# Swapping side chains on a minibinder for a Bet v I family protein

The target is a Bet v I/Major latex protein domain-containing protein.

Target sequence: MASGSWTLEIESSVEASRLFKAAVLDWHSLAPKIAPEIVVSGAVIEGEGSVGAVRQLNFSPALPFGYVKERLDFVDMDKFECKQTLVEGGHIGSKLETATTHFKFQPAAGGGCVLKVVTTYKLLPGAEDDQGETMKSKETVTGIIKAAEAYLLANPDAYL

Starting binder: MVEKLKKMSDSQLERFGILLYMFGAISGLESGYSSEETEEAVKNFVEDFKKKSDEEKEKLVDKMFEIFKGHEDVLEKIADNILKQAN

The two are predicted to dock like this:
């Protein structure tokens, strides 16, 4: 049984608090508003949006996945830090047994922030660790962060 | 498509590029921005589009549709949605 991890670091001119809220904590609500052609809808389907909450994103029929469900495992609002686990959908059950992502938005001395992302995963028996899929995952997270960033720059009163 | 992109502000063009990048990544498509980091790829798209003639803009859009073959209606809807969201 193979396991792996990948890391990603992204710089932003937007404050850590705003980006953390928009790109991570509230992404299930924001994504359908700014990218409905990719994410058709999103909701908290279990819990109330705090630790233990499960969020579901439903994707456009044009995408290879119908949905994902992600549980919020840990949140620190003072450090702009959380962990979430992909519990259903996407590659879970076909290629992945588990996948957990740690996000930390570190405020930068000159303004803005640096986001550090660490994902750890276990492959199902018979699945191959595919470097191409790792790259696509990094690109997906980068796209999400940059979409949220662009929204926040265009909407300076959002997620204060 | 070209006429829609010509109506976009710099920030709208940037959002269009970001959403195409995200769609391509999730879909497993080869990115038209493959040789560059995400920020560099998006910046180059905006600058390249703006300084092209109308004929060159049409060629750029043709290349974009070639990369995203089979998803042209999604790209049109992304552009339409961005144009509804002023700014």
């Amino acid at each position: 049984m193979a396991s792996g991890s990948w890391t990603l670091e992204i710089e932003s001119s937007v404050e850590a608090s705003r980006l953390f809220k928009a790109a991570v904590l509230d992404w299930h609500s924001l994504a359908p508003k700014i990218a409905p052609e990719i994410v058709v809808s999103g909701a908290v389907i279990e819990g109330e949006g705090s630790v233990g909450a499960v969020r579901q994103l439903n994707f456009s029929p044009a995408l290879p996945f119908g949905y994902v469900k992600e549980r919020l495992d840990f949140v620190d609002m003072d450090k702009f830090e959380c962990k979430q686990t992909l519990v259903e959908g996407g590659h879970i059950g076909s290629k992945l047994e588990t996948a957990t992502t740690h996000f930390k938005f570190q405020p930068a001395a000159g303004g803005g922030c640096v986001l550090k992302v660490v994902t750890t995963y276990k492959l199902l028996p018979g699945a191959e660790d595919d470097q191409g899929e790792t790259m696509k995952s990094k690109e997906t997270v980068t796209g999400i962060i940059k979409a949220a960033e662009a929204y926040l720059l265009a909407n300076p009163d959002a997620y204060l | 498509m070209v006429e829609k992109l010509k109506k976009m502000s710099d920030s709208q063009l940037e959002r269009f590029g970001i959403l195409l990048y995200m769609f391509g990544a999730i879909s497993g498509l080869e990115s038209g921005y493959s040789s560059e980091e995400t920020e560099e790829a998006v910046k180059n798209f905006v600058e390249d589009f703006k300084k092209k003639s109308d004929e060159e803009k049409e060629k750029l859009v043709d290349k974009m549709f070639e990369i995203f073959k089979g998803h042209e209606d999604v790209l049109e809807k992304i552009a339409d949605n961005i144009l509804k969201q002023a700014n």

All structures and effects on binding described here were predicted by computer, and none was measured in a laboratory.

## Round 1: Position 15

With methionine in place of the binder's Arg15, predicted binding came out stronger than for the starting design. Arginine, on the binder's second helix, had only grazed the target's Ala150. Methionine settled against Ala147, Ala150 and Tyr151 on a target helix. That largely nonpolar patch probably suited a flexible, oily chain better than a charged one. Met15 was carried forward.

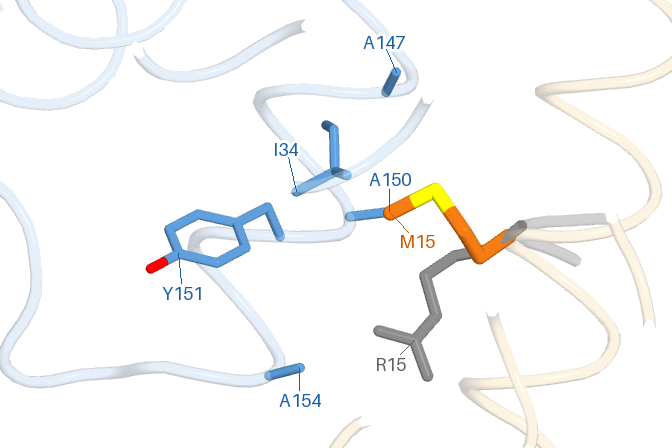
Position 15 of the binder, with the old arginine in gray, the new methionine in orange, and target residues including Ala147, Ala150 and Tyr151 in blue. Each close-up shows one of several predicted models, with close polar atoms joined by dashes; a bond that most other predictions lack is treated as absent in the text.

## Round 2: Positions 19 and 25

The form with isoleucine in place of Leu19 and lysine in place of Ala25 was predicted to grip the target far less tightly than the running best. Ile19 still touched the target's Ala35, and Lys25 formed a salt bridge with Glu139, where alanine had simply rested. However, the binder's Met15 lost Ala147, and its Tyr21 lost Glu139 and Thr142. The helix may have been unseated, though either swap could have been responsible. Both were dropped.

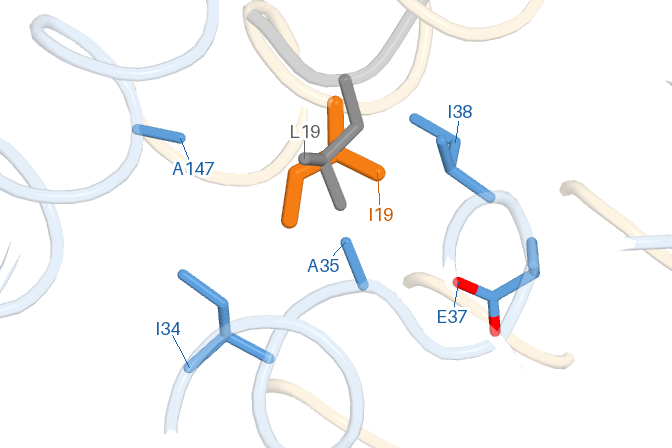
Isoleucine in place of Leu19, near the target's Ile34, Ala35 and Ile38.

## Round 3: Position 22

The way I read the prediction, leucine in place of Met22 was a gain for binding. Leucine kept methionine's contacts with the target's Ile38, Gly143 and Ile144, gave up Trp27 and picked up Thr140. Since glycine has no side chain, it leaves a hollow on a helix, and the more compact leucine plausibly fitted there better. Leu22 joined the running best.

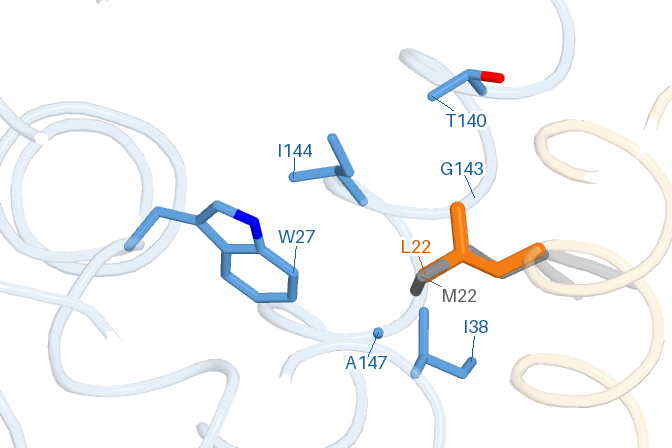
Leucine in place of Met22, among the target's Trp27, Ile38, Thr140, Gly143 and Ile144.

## Round 4: Position 15

With isoleucine in place of Met15, modelled binding came out weaker than for the running best. The contacts with the target's Ala147 and Tyr151 vanished, leaving a faint touch on Ala150, and the binder's Leu22 slipped off Ile144. Being nonpolar was apparently not enough: isoleucine branches close to the backbone and lacks methionine's reach. Met15 stayed.

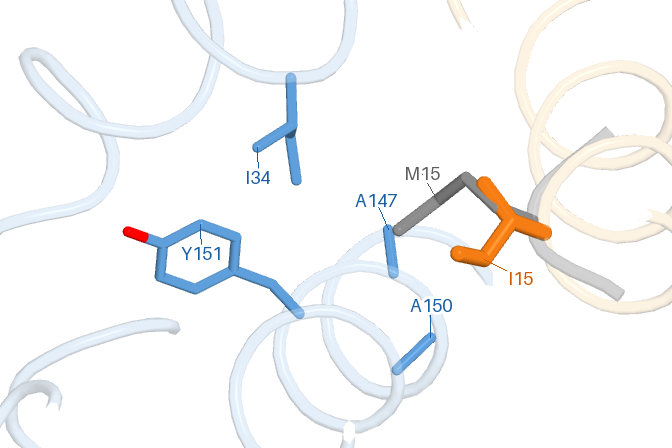
Isoleucine in place of Met15, facing the target's Ala147, Ala150 and Tyr151.

## Round 5: Positions 23, 28 and 81

The form with valine in place of Phe23, serine in place of Gly28 and isoleucine in place of Asn81 was predicted to hold the target far less tightly. The model could not place it reliably, so its contacts are unknown. Previously, Phe23 had lain against the target's Ile38, Ala62 and Leu63, Gly28 had brushed Lys136, and Asn81 had met Pro36. I suspect the loss of the large ring, but no swap was tested alone. None was kept.

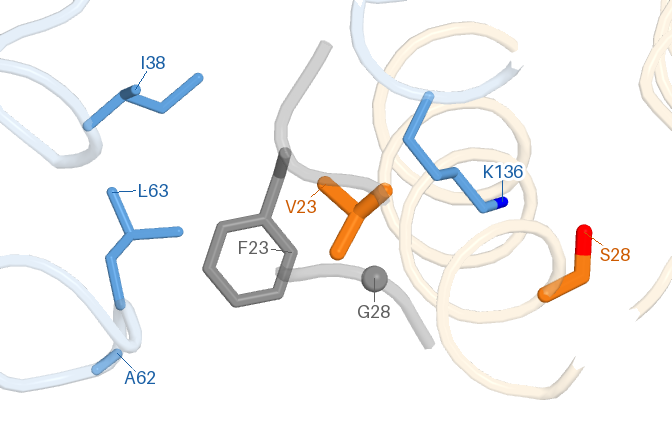
Valine in place of Phe23 and serine in place of Gly28, laid onto the earlier pose near the target's Ile38, Ala62, Leu63 and Lys136.

## Round 6: Position 26

As I read the model, tyrosine in place of Ile26 was a non-event for binding. Isoleucine had touched the target's Leu63 and Thr140, and the ring extended this to Ile38, Phe59 and Phe65. The binder's Ser31 and Gly32 also gained hydrogen bonds to Glu139, while its Leu19 lost Ile38. The added contacts did not explain the flat result, and the swap was set aside.

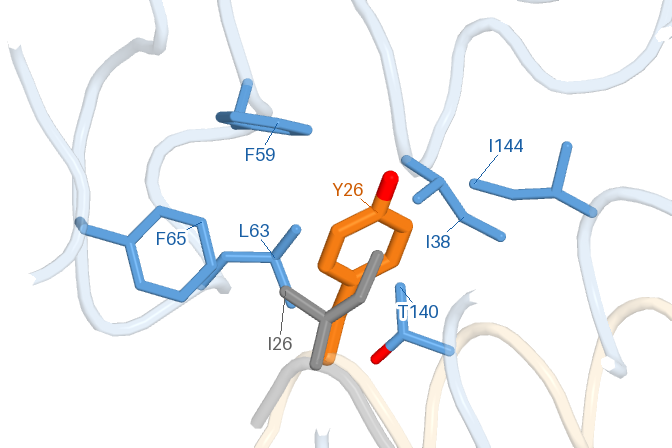
Tyrosine in place of Ile26, among the target's Ile38, Phe59, Leu63, Phe65 and Thr140.

## Round 7: Position 26

With tryptophan in place of Ile26, computed binding came out weaker than for the running best. Tryptophan retained the target's Leu63 and Thr140 and added Ile38, Val39, Phe59 and Ile144, but the binder's Leu19 and Leu22 both lost Ile38. In this design, the ring may have won its contacts at its neighbors' expense. Ile26 remained.

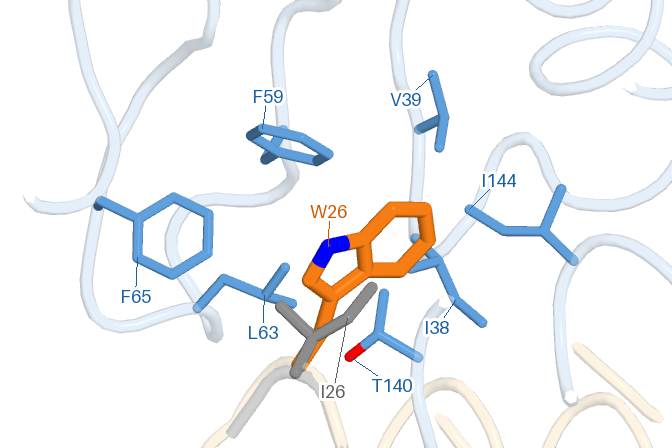
Tryptophan in place of Ile26, surrounded by the target's Ile38, Val39, Phe59, Leu63, Thr140 and Ile144.

## Round 8: Positions 26, 39 and 86

The form with methionine in place of Ile26, lysine in place of Glu39 and proline in place of Ala86 was expected to grip the target more tightly. Met26 added the target's Ile38 and Phe59 to Leu63 and Thr140 without displacing its neighbors. Glu39 had sat near the target's Glu139, so lysine presumably relieved a repulsion, despite making no lasting contact itself.

Position 86 stayed clear of the target, and the binder's Asn81 gained a hydrogen bond to the backbone of Ile34. The credit could not be divided, and all three swaps went forward.

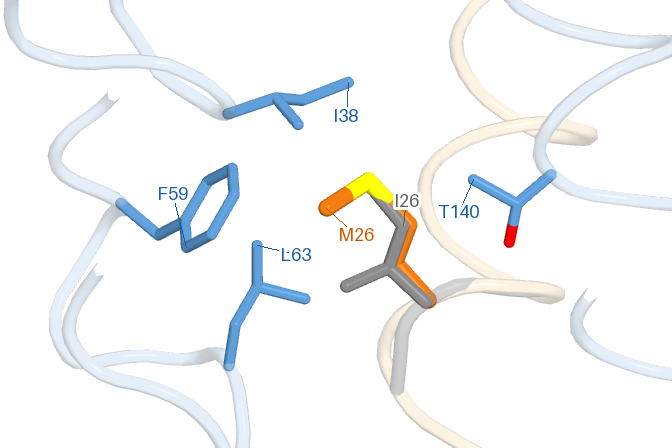
Methionine in place of Ile26, beside the target's Ile38, Phe59, Leu63 and Thr140.

## Round 9: Positions 32 and 87

To my eye, valine in place of Gly32 together with glutamine in place of Asn87 was a predicted gain for binding. Neither new residue held a steady contact. Asn87 had actually touched the target's Ala154 and hydrogen-bonded to Asn155, and the binder's Asn81 now lost its bond to Ile34.

The binder's Tyr33, though, came to lie against the target's Glu139 and hydrogen-bond to it. Replacing a floppy glycine next door may have steadied that tyrosine, but the pair was never separated. Both swaps were kept.

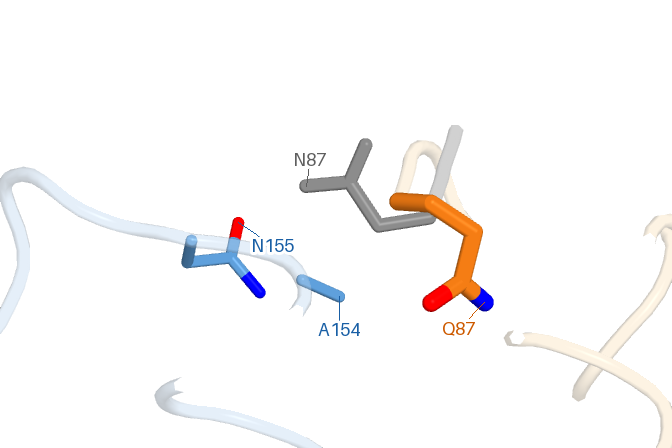
Glutamine in place of Asn87, shown with the target's Ala154 and Asn155.

## Round 10: Positions 21, 78 and 85

With glutamate in place of Tyr21, methionine in place of Ile78 and leucine in place of Gln85, predicted binding came out about equal to the running best. Glu21 gave up tyrosine's contacts with the target's Glu139, Thr142 and Gly143, while Met78 met Glu37 as isoleucine had. Leu85 leaned on Ile34, whereas glutamine had skimmed Lys33, and the binder's Asn81 gained a hydrogen bond to Glu37. The changes may have cancelled or simply mattered little. None was adopted.

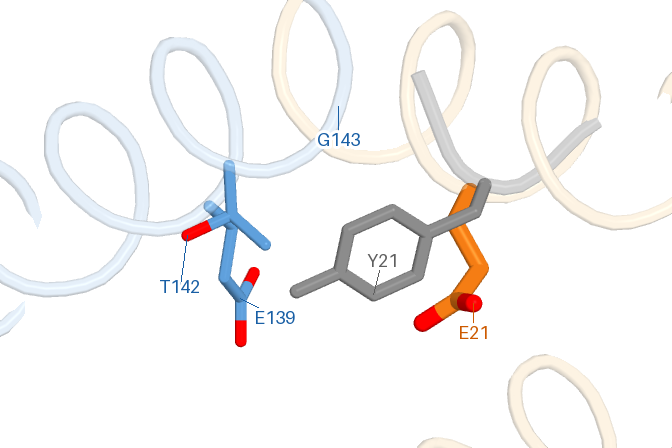
Glutamate in place of Tyr21, opposite the target's Glu139, Thr142 and Gly143.

## Round 11: Position 78

The form with only methionine in place of Ile78 was modelled to grip the target just as tightly as the running best. From the binder's last helix, it kept the contact with the target's Glu37 and also reached Ile38. Either nonpolar chain seemed adequate beside this loop, and Ile78 stayed.

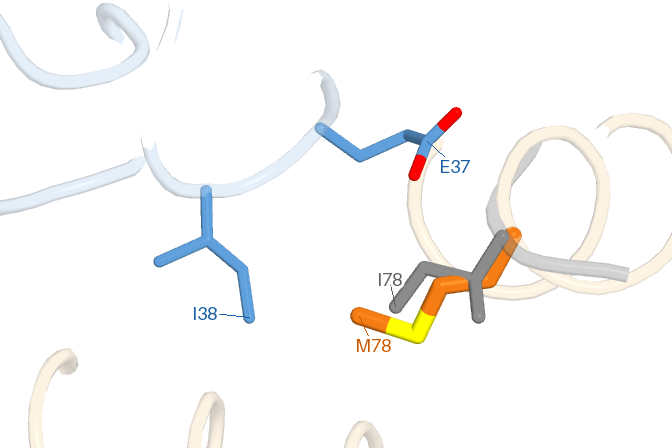
Methionine in place of Ile78, next to the target's Glu37 and Ile38.

## Round 12: Positions 27, 35 and 71

The way I see the prediction, alanine in place of Ser27, proline in place of Ser35 and tyrosine in place of His71 added up to a non-event for binding. Ala27, like serine, hardly reached the target's Leu63 and Pro64, while Tyr71 firmed up a faint contact with Ala62. Pro35 met Met135, Lys138, Glu139 and Thr142, where serine had held nothing.

Elsewhere, the binder's Ser31, Thr38 and Asn81 gained contacts, but its Tyr33 let go of the target's Lys136 and Glu139. It looked like an even trade, and the running best stood.

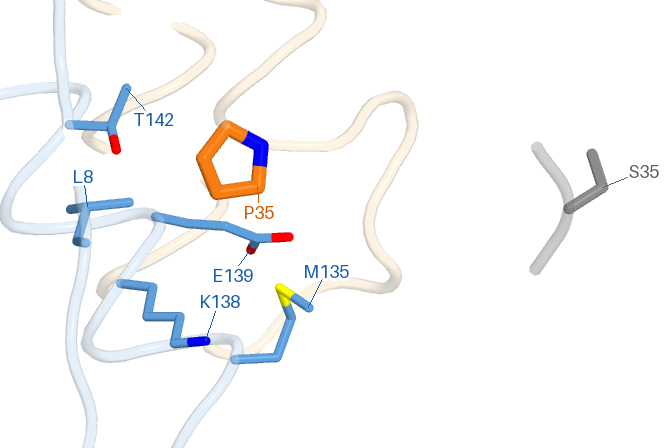
Proline in place of Ser35 near the target's Met135, Lys138, Glu139 and Thr142, with the old binder laid onto the new pose.

## Round 13: Positions 21 and 78

With glutamate in place of Tyr21 and methionine in place of Ile78, computed binding came out level with the running best. Position 21 again lost the target's Glu139, Thr142 and Gly143, and position 78 still touched Glu37. Since Met78 alone had been neutral, Tyr21 apparently contributed less than its contacts suggested. Neither swap was retained.

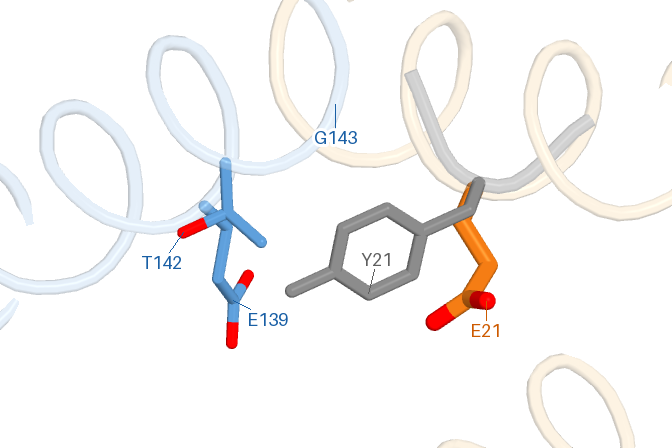
Glutamate in place of Tyr21, with the target's Glu139, Thr142 and Gly143.

## Round 14: Positions 35 and 67

The form with proline in place of Ser35 and leucine in place of Ile67 was predicted to grip the target less tightly. This time Pro35 reached only the target's Met135, and position 67 made no stable contact before or after. As in round 12, the binder's Tyr33 lost Lys136 and Glu139. Proline may have displaced it both times, with less compensation here, although Leu67 could also have mattered. Both were discarded.

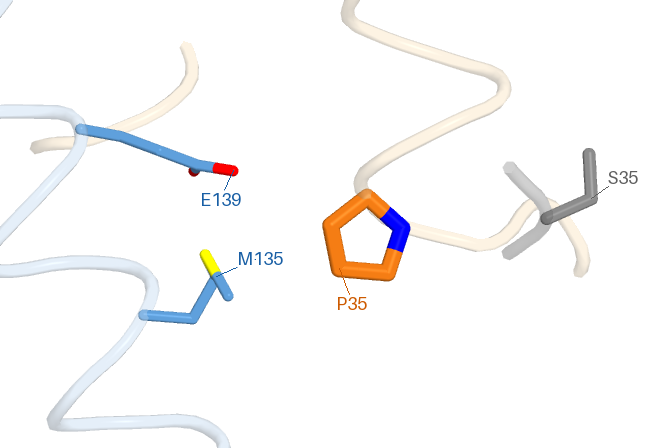
Proline in place of Ser35 near the target's Met135 and Glu139, with the old binder laid onto the new pose.

## Round 15: Positions 77 and 78

As I see it, histidine in place of Lys77 with glutamate in place of Ile78 was a large predicted loss for binding. No trustworthy placement on the target emerged. Both original residues had rested against the target's Glu37, so removing a positive charge and adding a negative one plausibly created repulsion. The individual effects were unknown, and the pair was dropped.

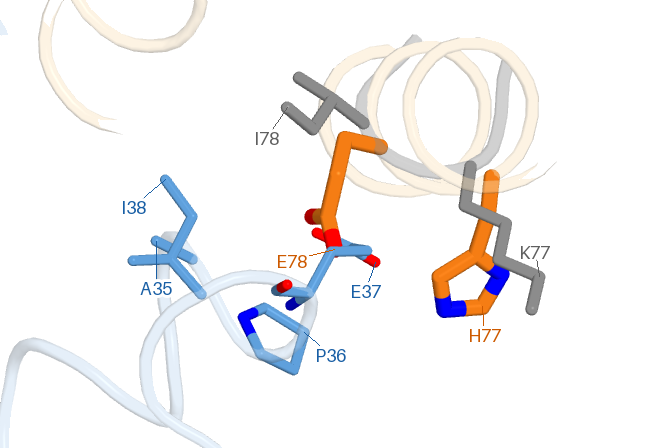
Histidine in place of Lys77 and glutamate in place of Ile78, laid onto the earlier pose beside the target's Pro36, Glu37 and Ile38.

## Round 16: Positions 19 and 22

With phenylalanine in place of Leu19 and isoleucine in place of Leu22, expected binding came out weaker than for the running best. Phe19 added the target's Ile34 to Ala35 and Ile38, but Ile22 kept only Ile38 and Gly143, losing Thr140 and Ile144. The binder's Asn81 regained its bond to Ile34, yet Phe23 and Met26 came away from Ile38, and Tyr21 from Thr142. Extra bulk at 19, altered branching at 22, or both may have spoiled the fit. The leucines stayed.

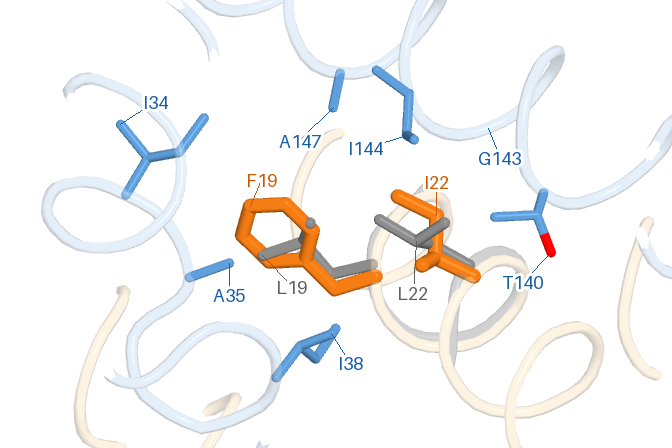
Phenylalanine in place of Leu19 and isoleucine in place of Leu22, near the target's Ile34, Ala35, Ile38, Thr140, Gly143 and Ile144.

## Round 17: Position 26

The form with tryptophan in place of Met26 was predicted to grip the target about as tightly. It kept all of methionine's partners, added the target's Val39, Leu57, Phe65 and Ile144, and made a backbone hydrogen bond to Thr140. Unlike in round 7, no neighbor lost contact, so tolerance for the ring seemed to depend on the rest of the binder. Met26 was retained.

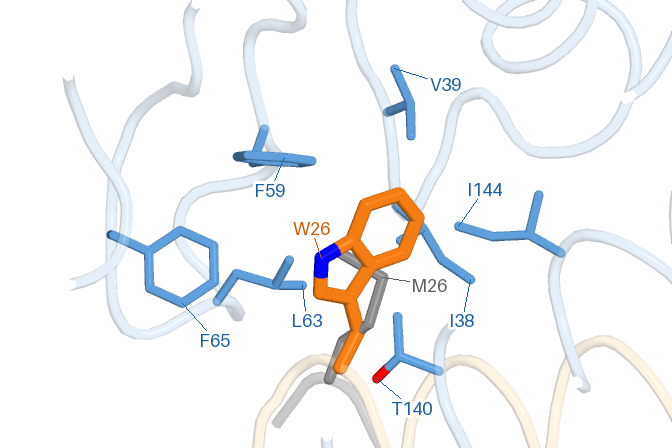
Tryptophan in place of Met26, among the target's Ile38, Val39, Phe59, Leu63, Phe65, Thr140 and Ile144.

## The resulting design and what the target wants

The overall best was the design from round 9, carrying Met15, Leu22, Met26, Val32, Lys39, Pro86 and Gln87. It was predicted to bind far better than the starting design, with a confidently modelled interface.

Final binder: MVEKLKKMSDSQLEMFGILLYLFGAMSGLESVYSSEETKEAVKNFVEDFKKKSDEEKEKLVDKMFEIFKGHEDVLEKIADNILKQPQ

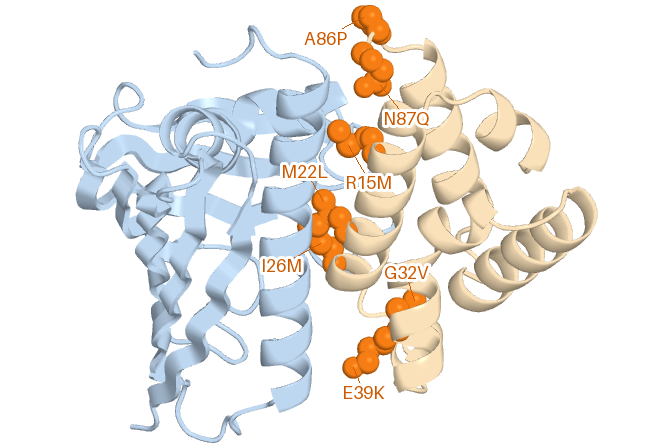
The final complex, with the target in pale blue, the binder in pale orange and the side chains that differ from the start as orange spheres.

The predictions favored a nonpolar face on the binder's second helix, lying between the target's helix around Gly143 and its loops around Ile38 and Leu63. The clearest preferences were for long, flexible methionine at 15, against Ala147, Ala150 and Tyr151, and for leucine at 22, over Gly143. The binder's Ile18, Leu19, Phe23, Ala25 and Met26 completed that face. Position 26 accepted several shapes, but large rings brought no advantage, and the nearby Tyr21 proved replaceable.

At the edges, the predictions favored designs that respected the target's acidic residues. Near Glu139, that meant a hydrogen-bonding Tyr33 and lysine rather than glutamate at 39. At Glu37, it meant Lys77 and a nonpolar residue at 78, with Asn81 alongside on Pro36.

They argued against arginine or isoleucine at 15 and, less firmly because the swaps came in groups, against replacing Leu19, shrinking Phe23, or putting lysine at 25, proline at 35 or an acid at 78. Extra contacts were often no help when a neighboring side chain lost its own.